A glycine lies within one of the target's helices, and with no side chain it leaves the backbone there unusually exposed. The target was a Roadblock/LAMTOR2 domain-containing protein from Nitrososphaera, possibly just one domain of it.

Target sequence: MKYDQLCAELAGLEESIVATFVLSDKVAGMHVKMNVPKIKEEDAQLLADQTATVIGITRTNERLFGKVGFLLVHHEFVDGIFFPVDDDITVLIGLVQPYDQAKVVEKVCKKIGSAFPQ

Starting minibinder, 65 residues: MTEEEKALIRERRHARKTIRAIKRLLKRPMEPETRRFLESLLEQFKERAATAQEELEEVEAEIRS

A model of the two together, with the target as the first chain:
């Protein structure tokens, strides 16, 4: 996929990152580390649609609070951090505890800035 | 194009993108409560898109006057 190399580079930023995705109206890039099951195409499309919906909801308040920087969803076994890159693209980072949230966010934002310059 | 027009176009586009994503989710089997929730969200974003369109038309008419 177009962004598979970027996803691999994102995954390499931290040991705690187990999967990375570039999402638009579909999965545009993906990298899953060796010990993580590969997701099916059906599940990938569901993930893209769910992500677009959630990001759409959070953007409704951008007039009041400015642009969404990231959204963190904490699950029992995995965390997801969603970075809305632009109007069409969201980067999703899958993480396992423990990790340093501020450090991960800083590294990922820096990599995204290099990959999607204005 | 004015900055106001650009902002309204972005709002309309974001709302339309969200509408399409919700419509695709609604094609899947789901719990009735979840379906009702998504249908409510769909109507909200349809209203946002329509509002952005109406405001855009007003701004464009004002500029021409």
């Amino acid at each position: 996929m177009k962004y598979d190399q970027l996803c691999a580079e994102l995954a390499g930023l931290e040991e705690s990152i187990v999967a990375t995705f570039v999402l638009s109206d579909k999965v545009a890039g993906m990298h899953v580390k060796m010990n993580v099951p590969k997701i099916k195409e059906e599940d990938a499309q569901l993930l893209a649609d769910q992500t677009a919906t959630v990001i759409g909801i959070t953007r409704t308040n951008e007039r009041l609070f400015g642009k969404v920087g990231f959204l963190l969803v904490h699950h029992e076994f995995v965390d997801g951090i969603f970075f809305p890159v632009d109007d069409d693209i969201t980067v999703l980072i899958g993480l396992v505890q423990p990790y340093d949230q501020a450090k991960v966010v800083e590294k990922v934002c820096k990599k995204i800035g290099s990959a999607f310059p204005q | 194009m004015t900055e106001e027009e650009k902002a309204l176009i972005r709002e309309r586009r974001h709302a339309r993108k969200t509408i399409r994503a919700i419509k695709r989710l609604l094609k899947r089997p789901m719990e009735p409560e979840t379906r009702r929730f998504l249908e409510s969200l769909l109507e909200q974003f349809k209203e946002r898109a329509a509002t952005a369109q109406e405001e855009l038309e007003e701004v464009e008419a004002e500029i021409r006057s």

The structures and effects on binding described here were computed, so they are presumably sensible estimates, but none was measured. Each mutant was made from the baseline, the best design up to that point, and compared with it.

## Mutant 1: R48->H

R48->H, in the binder's second helix, was expected to make little difference to binding. The starting design had no reliable placement on the target, and this shorter, mostly neutral side chain did not give it one. The baseline stayed as it was.

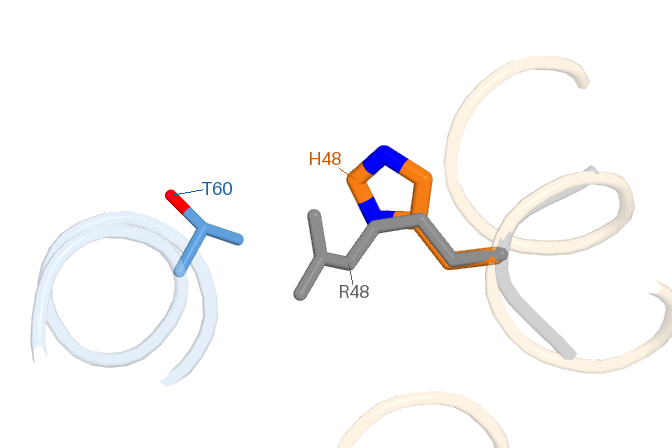
R48->H near target T60, with the old side chain in gray, the new one in orange and target residues in blue. Throughout, dashed lines are the polar contacts of just the one model drawn; only those that persist from model to model count as bonds in the text.

## Mutant 2: H14->N

H14->N, in the first helix, was expected to help. The binder now settled into a defined position, with N14 hydrogen bonding to the backbone of the target's helical glycine, G56, and resting against target R59. A small amide probably suited this spot because it could approach the exposed backbone closely. The mutant became the baseline.

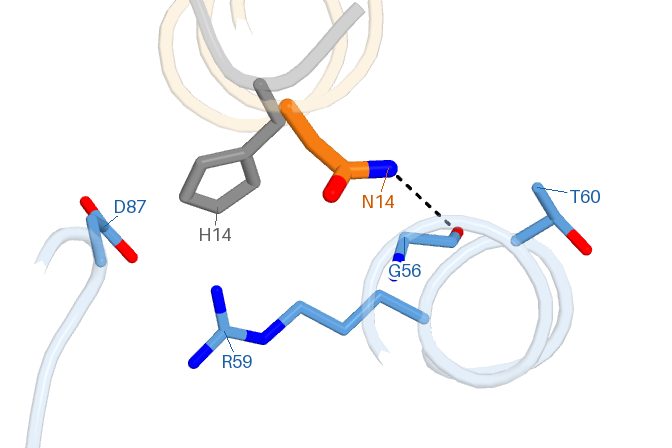
H14->N with target G56, R59, T60 and D87.

## Mutant 3: N14->K

At the same position, N14->K was expected to hurt. Where asparagine had bonded to target G56, lysine left the binder without a dependable placement. Its length and its positive charge beside target R59 were both plausible causes. N14 stayed.

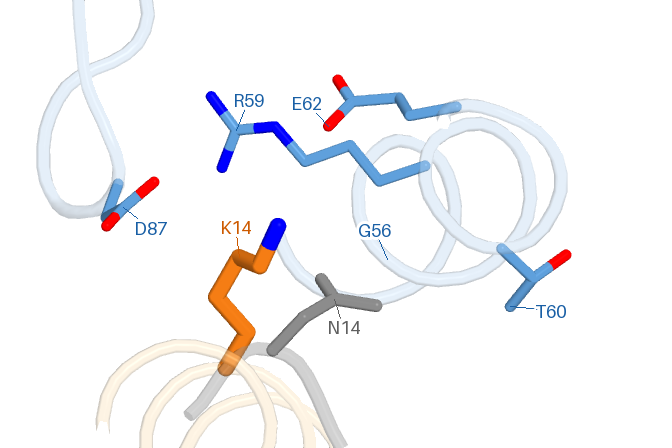
N14->K with target G56, R59, T60, E62 and D87.

## Mutant 4: R28->E

R28->E, in the loop between the binder's helices, was predicted to hurt. Arginine had lain against target L46, and with glutamate the binding position became uncertain. The shorter, acidic side chain may have been a poor cover for leucine, with target D49 nearby. The edit was dropped.

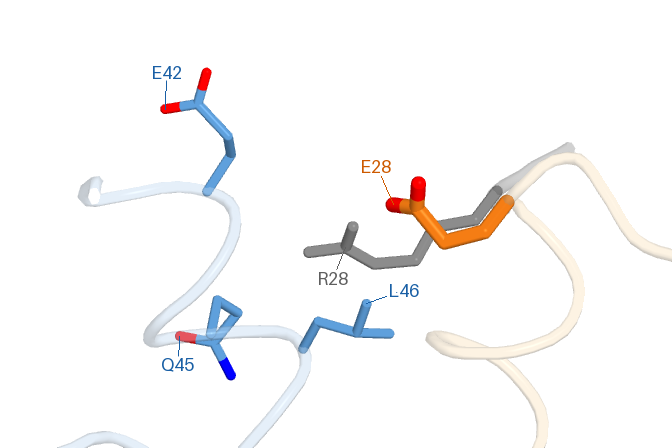
R28->E with target E42, Q45 and L46.

## Mutant 5: A7->W

The prediction for A7->W, early in the first helix, was that it would help. Alanine had made no lasting contact, whereas tryptophan reached target R63. A broad aromatic ring lies well against arginine, which probably outweighed the new approach of binder R10 to the like-charged target K67. W7 was carried forward.

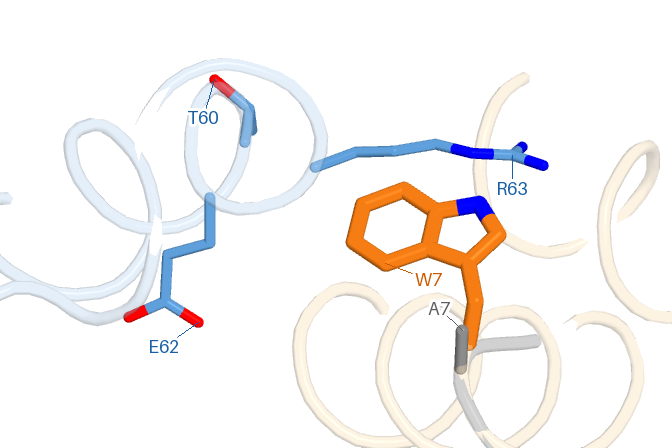
A7->W with target T60, E62 and R63.

## Mutant 6: I22->A and F45->A

Together, I22->A and F45->A were expected to hurt badly. I22, in the first helix, had touched target T53, while F45, in the second, had covered target G56, I57 and T60. With both trimmed, the binder could no longer be placed reliably. Lost hydrophobic contact was a likely reason, though the share of each edit was unknown. Neither was kept.

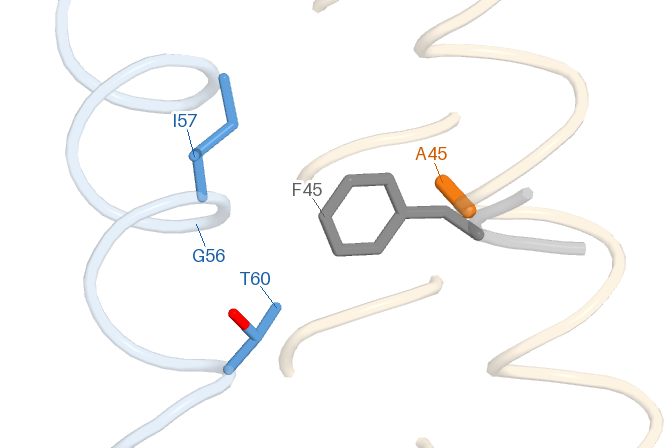
F45->A with target G56, I57 and T60.

## Mutant 7: E4->Y and F45->A

A large predicted loss followed E4->Y with F45->A. E4, near the binder's N-terminus, had formed a salt bridge with target R63, which neutral tyrosine could not replace. The ring over target G56, I57 and T60 was also gone, and no clear binding position remained. Either change could have done the damage, and the baseline stood.

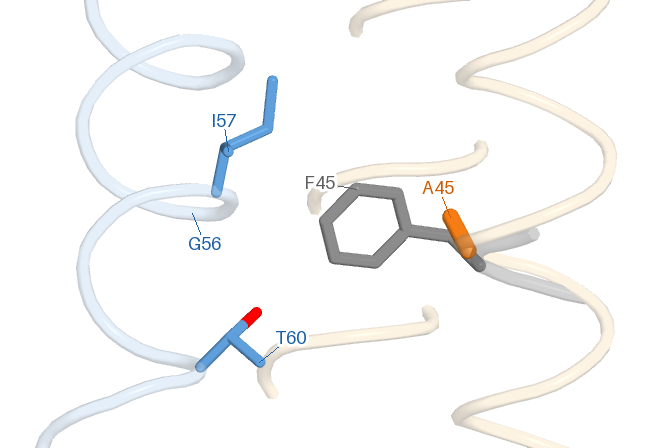
F45->A, made here alongside E4->Y, with target G56, I57 and T60.

## Mutant 8: K17->L and R28->Y

K17->L and R28->Y were jointly expected to help. In the first helix, K17 had formed a salt bridge with target D88 and a hydrogen bond to the backbone of D87; leucine simply leaned on both residues. In the loop, tyrosine gave up arginine's bond to the backbone of target E42, kept the contact with L46, and both touched and hydrogen bonded to D49. A ring with a polar tip seemed well matched to that leucine and aspartate.

Binder T18, A21 and R24 also came to meet target G56, A52 and D25, respectively, while binder I22 left target T53. The gain could not be assigned to either edit, and both entered the baseline.

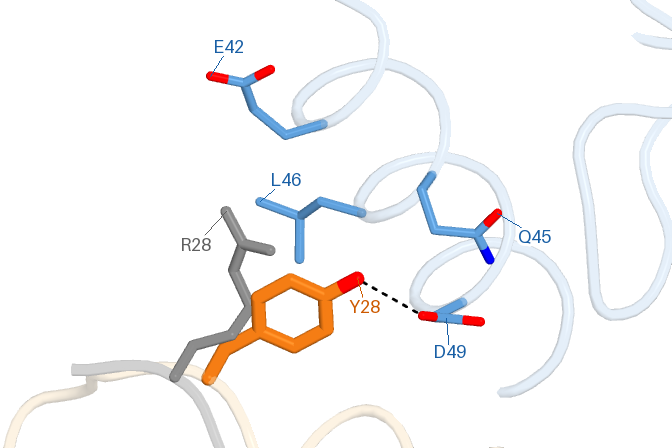
R28->Y with target E42, Q45, L46 and D49.

## Mutant 9: F45->A and R48->I

Pairing F45->A with R48->I was expected to hurt severely. Isoleucine touched target T60 as arginine had, but alanine lost the ring's contacts with target I57 and T60. New salt bridges from binder E11 and E55 to target R63 did not compensate. Every mutant containing F45->A had fared badly, which implicated the missing ring, although that edit was never made alone. The pair was discarded.

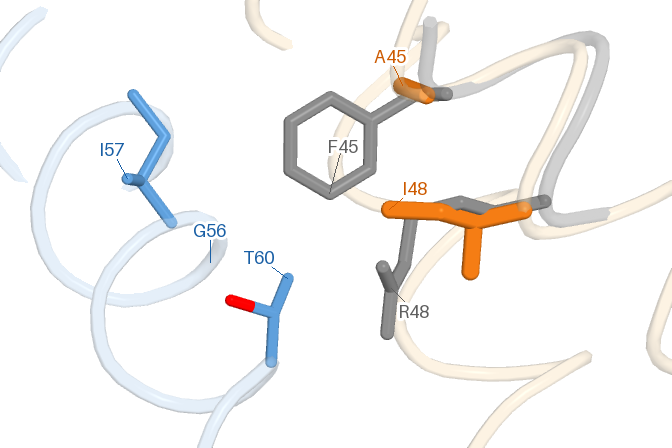
F45->A and R48->I with target G56, I57 and T60.

## Mutant 10: R13->F and Y28->Q

R13->F with Y28->Q was predicted to hurt a great deal. R13, in the first helix, had lain against target D87 in a salt bridge, and Y28 had engaged target L46 and D49. The mutant had no trustworthy placement. Phenylalanine could not supply the charge, nor glutamine the flat ring, so either loss might have mattered. The baseline was unchanged.

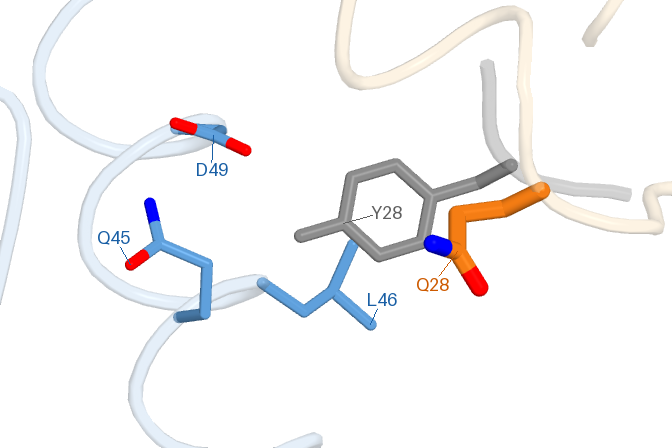
Y28->Q with target Q45, L46 and D49.

## Mutant 11: M30->Q and R48->I

The combination of M30->Q and R48->I was expected to help. Loop position 30 had no persistent target contact with either side chain, and I48 only grazed target T60, where arginine had rested. These contacts did not explain the gain, which may have been indirect: binder E11 formed a salt bridge with target R63, and binder L41 reached target I57. Both edits were kept. R48->I was thus acceptable in this setting, further implicating F45->A in mutant 9.

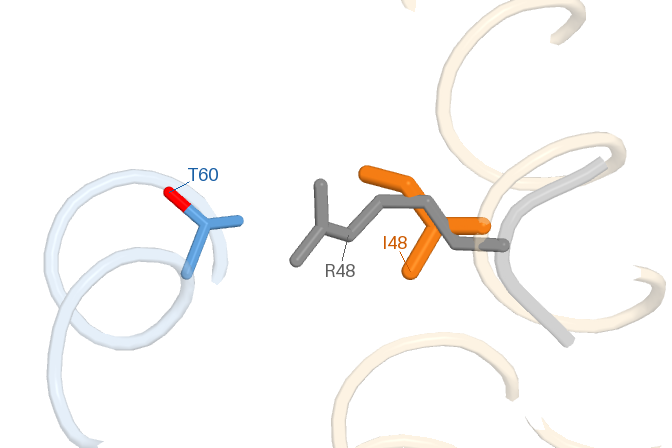
R48->I with target T60.

## Mutant 12: R10->Q and E11->R

In the first helix, R10->Q and E11->R were expected to hurt greatly. R10 had formed salt bridges with target E62 and D87 and lain against K67, despite the like charges of K67 and R59. Glutamine offered only a hydrogen bond to D87. At position 11, arginine exchanged the salt bridge with target R63 for a bond to the backbone of T60. Hydrogen bonds were apparently poor substitutes for matched charges here, and neither edit was retained.

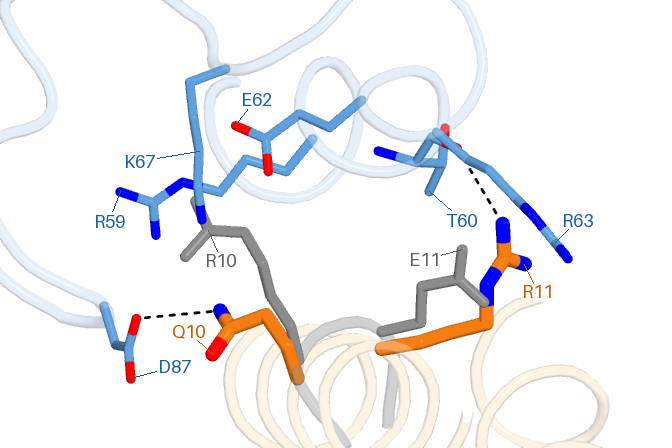
R10->Q and E11->R with target R59, T60, E62, R63, K67 and D87.

## Mutant 13: N14->L and Y28->M

Predicted binding fell sharply with N14->L and Y28->M. Leucine touched target R59 and D87, but its side chain could not reproduce the hydrogen bond to G56. Methionine still met target L46, without tyrosine's bonds to that residue's backbone and to D49. Binder R10, R13 and A21 also lost contacts. Nonpolar bulk alone seemed insufficient at one or both positions, and the baseline held.

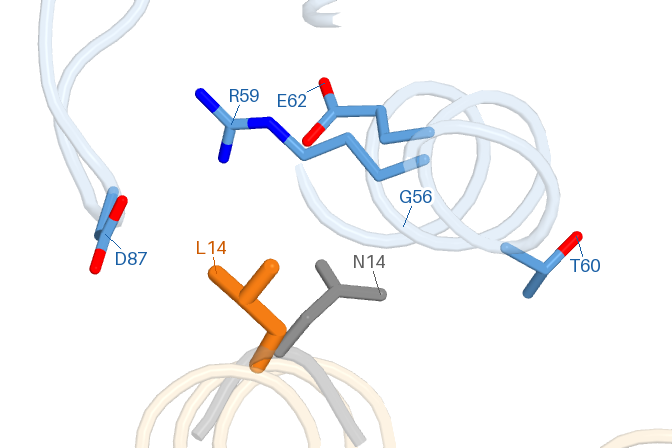
N14->L with target G56, R59, T60, E62 and D87.

## Mutant 14: A21->L and L25->K

A21->L and L25->K, a turn apart on the first helix, were expected to hurt heavily. A21 had fitted against target A52, and L25 against target D49, Q50 and T53. After the edits, the binder's position was unresolved. Leucine may have crowded a close fit, or lysine may have brought charge into a sheltered spot. Both were dropped.

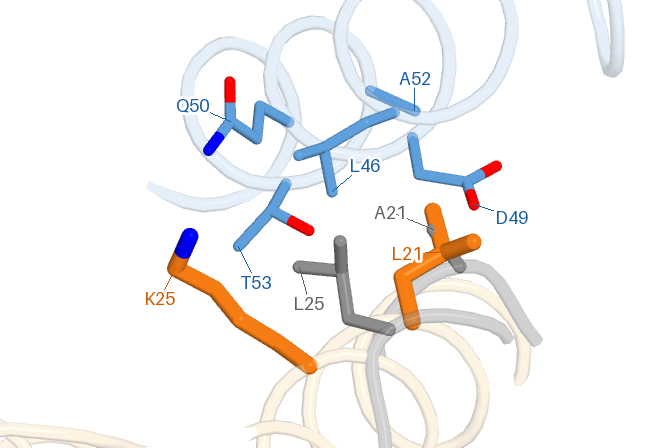
A21->L and L25->K with target L46, D49, Q50, A52 and T53.

## Mutant 15: R10->V and Y28->M

For R10->V with Y28->M, the expectation was much weaker binding. Short, neutral valine made no sustained contact, forfeiting the salt bridges to target E62 and D87. Methionine again touched target L46 without hydrogen bonding. Binder E11 also lost target R63, and binder L25 lost target T53. Relieving the like-charge encounter at position 10 did not offset these losses, so the baseline remained.

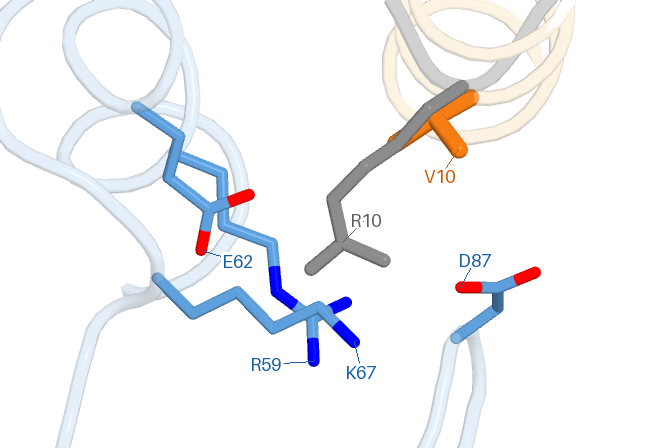
R10->V with target R59, E62, K67 and D87.

## Mutant 16: E11->D and L25->E

E11->D combined with L25->E was expected to hurt. The shorter acid at position 11 preserved the salt bridge with target R63. E25 still touched target D49 and Q50, and now hydrogen bonded to T53. A negative charge beside D49, in place of a hydrophobic side chain, was the likelier problem, though it was not tested separately. Neither edit was adopted.

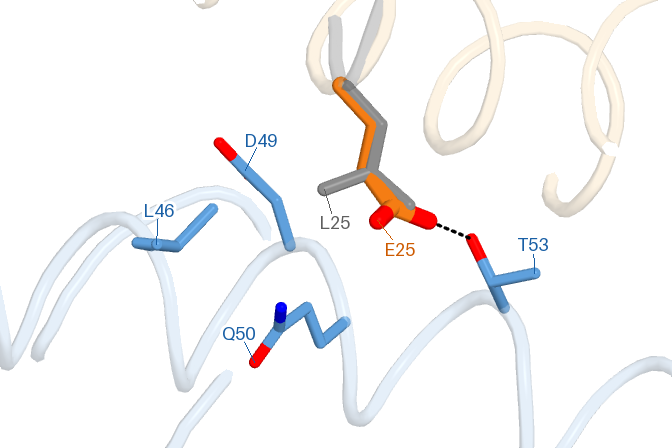
L25->E with target L46, D49, Q50 and T53.

## Mutant 17: E55->K

E55->K, in the second helix, was expected to help. Glutamate had only brushed target R63, and lysine made no regular target contact. Binder E4, however, regained its salt bridge with R63. Removing a competing acid may have freed that arginine, but the contacts did not establish this. The edit was kept.

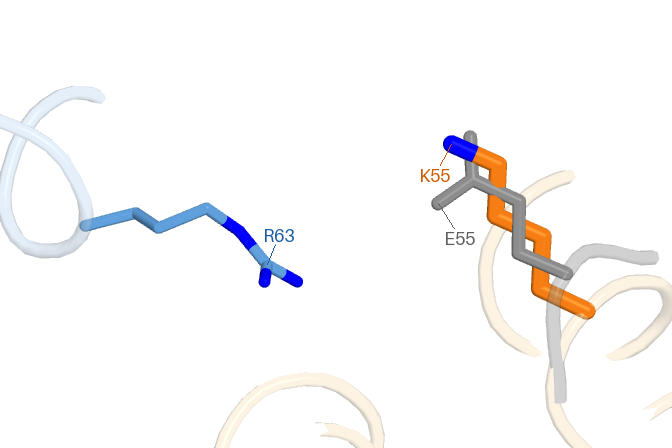
E55->K with target R63.

## What the predictions favored

Mutant 17 was the best design overall, carrying A7->W, H14->N, K17->L, R28->Y, M30->Q, R48->I and E55->K. It had a confidently modelled interface and was expected to bind far better than the start.

Final sequence: MTEEEKWLIRERRNARLTIRAIKRLLKYPQEPETRRFLESLLEQFKEIAATAQEKLEEVEAEIRS

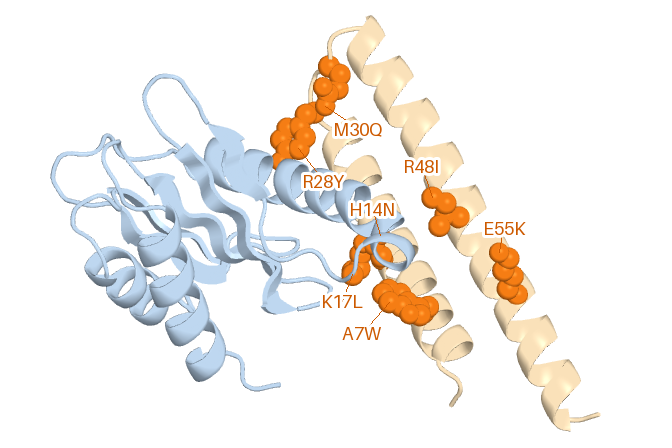
The whole final complex, with the target in pale blue, the binder in pale orange and side chains that differ from the start as orange spheres.

The binder's first helix carried most of the interface. Around target G56, the predictions favored a small amide at position 14 to bond with the backbone, T18 beside it, and hydrophobic cover from the second helix, with F45 over target G56, I57 and T60 and L41 against I57.

At the charged end, they favored an aromatic residue at position 7 and acids at 4 and 11 around target R63. Arginines at 10 and 13 paired with the target's acidic E62, D87 and D88, with L17 resting alongside. At the other end, they favored a small residue at 21 facing target A52, leucine at 25 against target Q50 and T53, and tyrosine at 28 spanning target L46 and D49, with binder R24 also pairing with D49.

The clearest things to avoid, from single edits, were lysine at 14 and glutamate at 28. Paired edits also argued, less directly, against removing the rings at 28 or 45, neutralizing R10 or R13, reversing the charge at 11, placing leucine at 14, enlarging A21 or putting a charge at 25.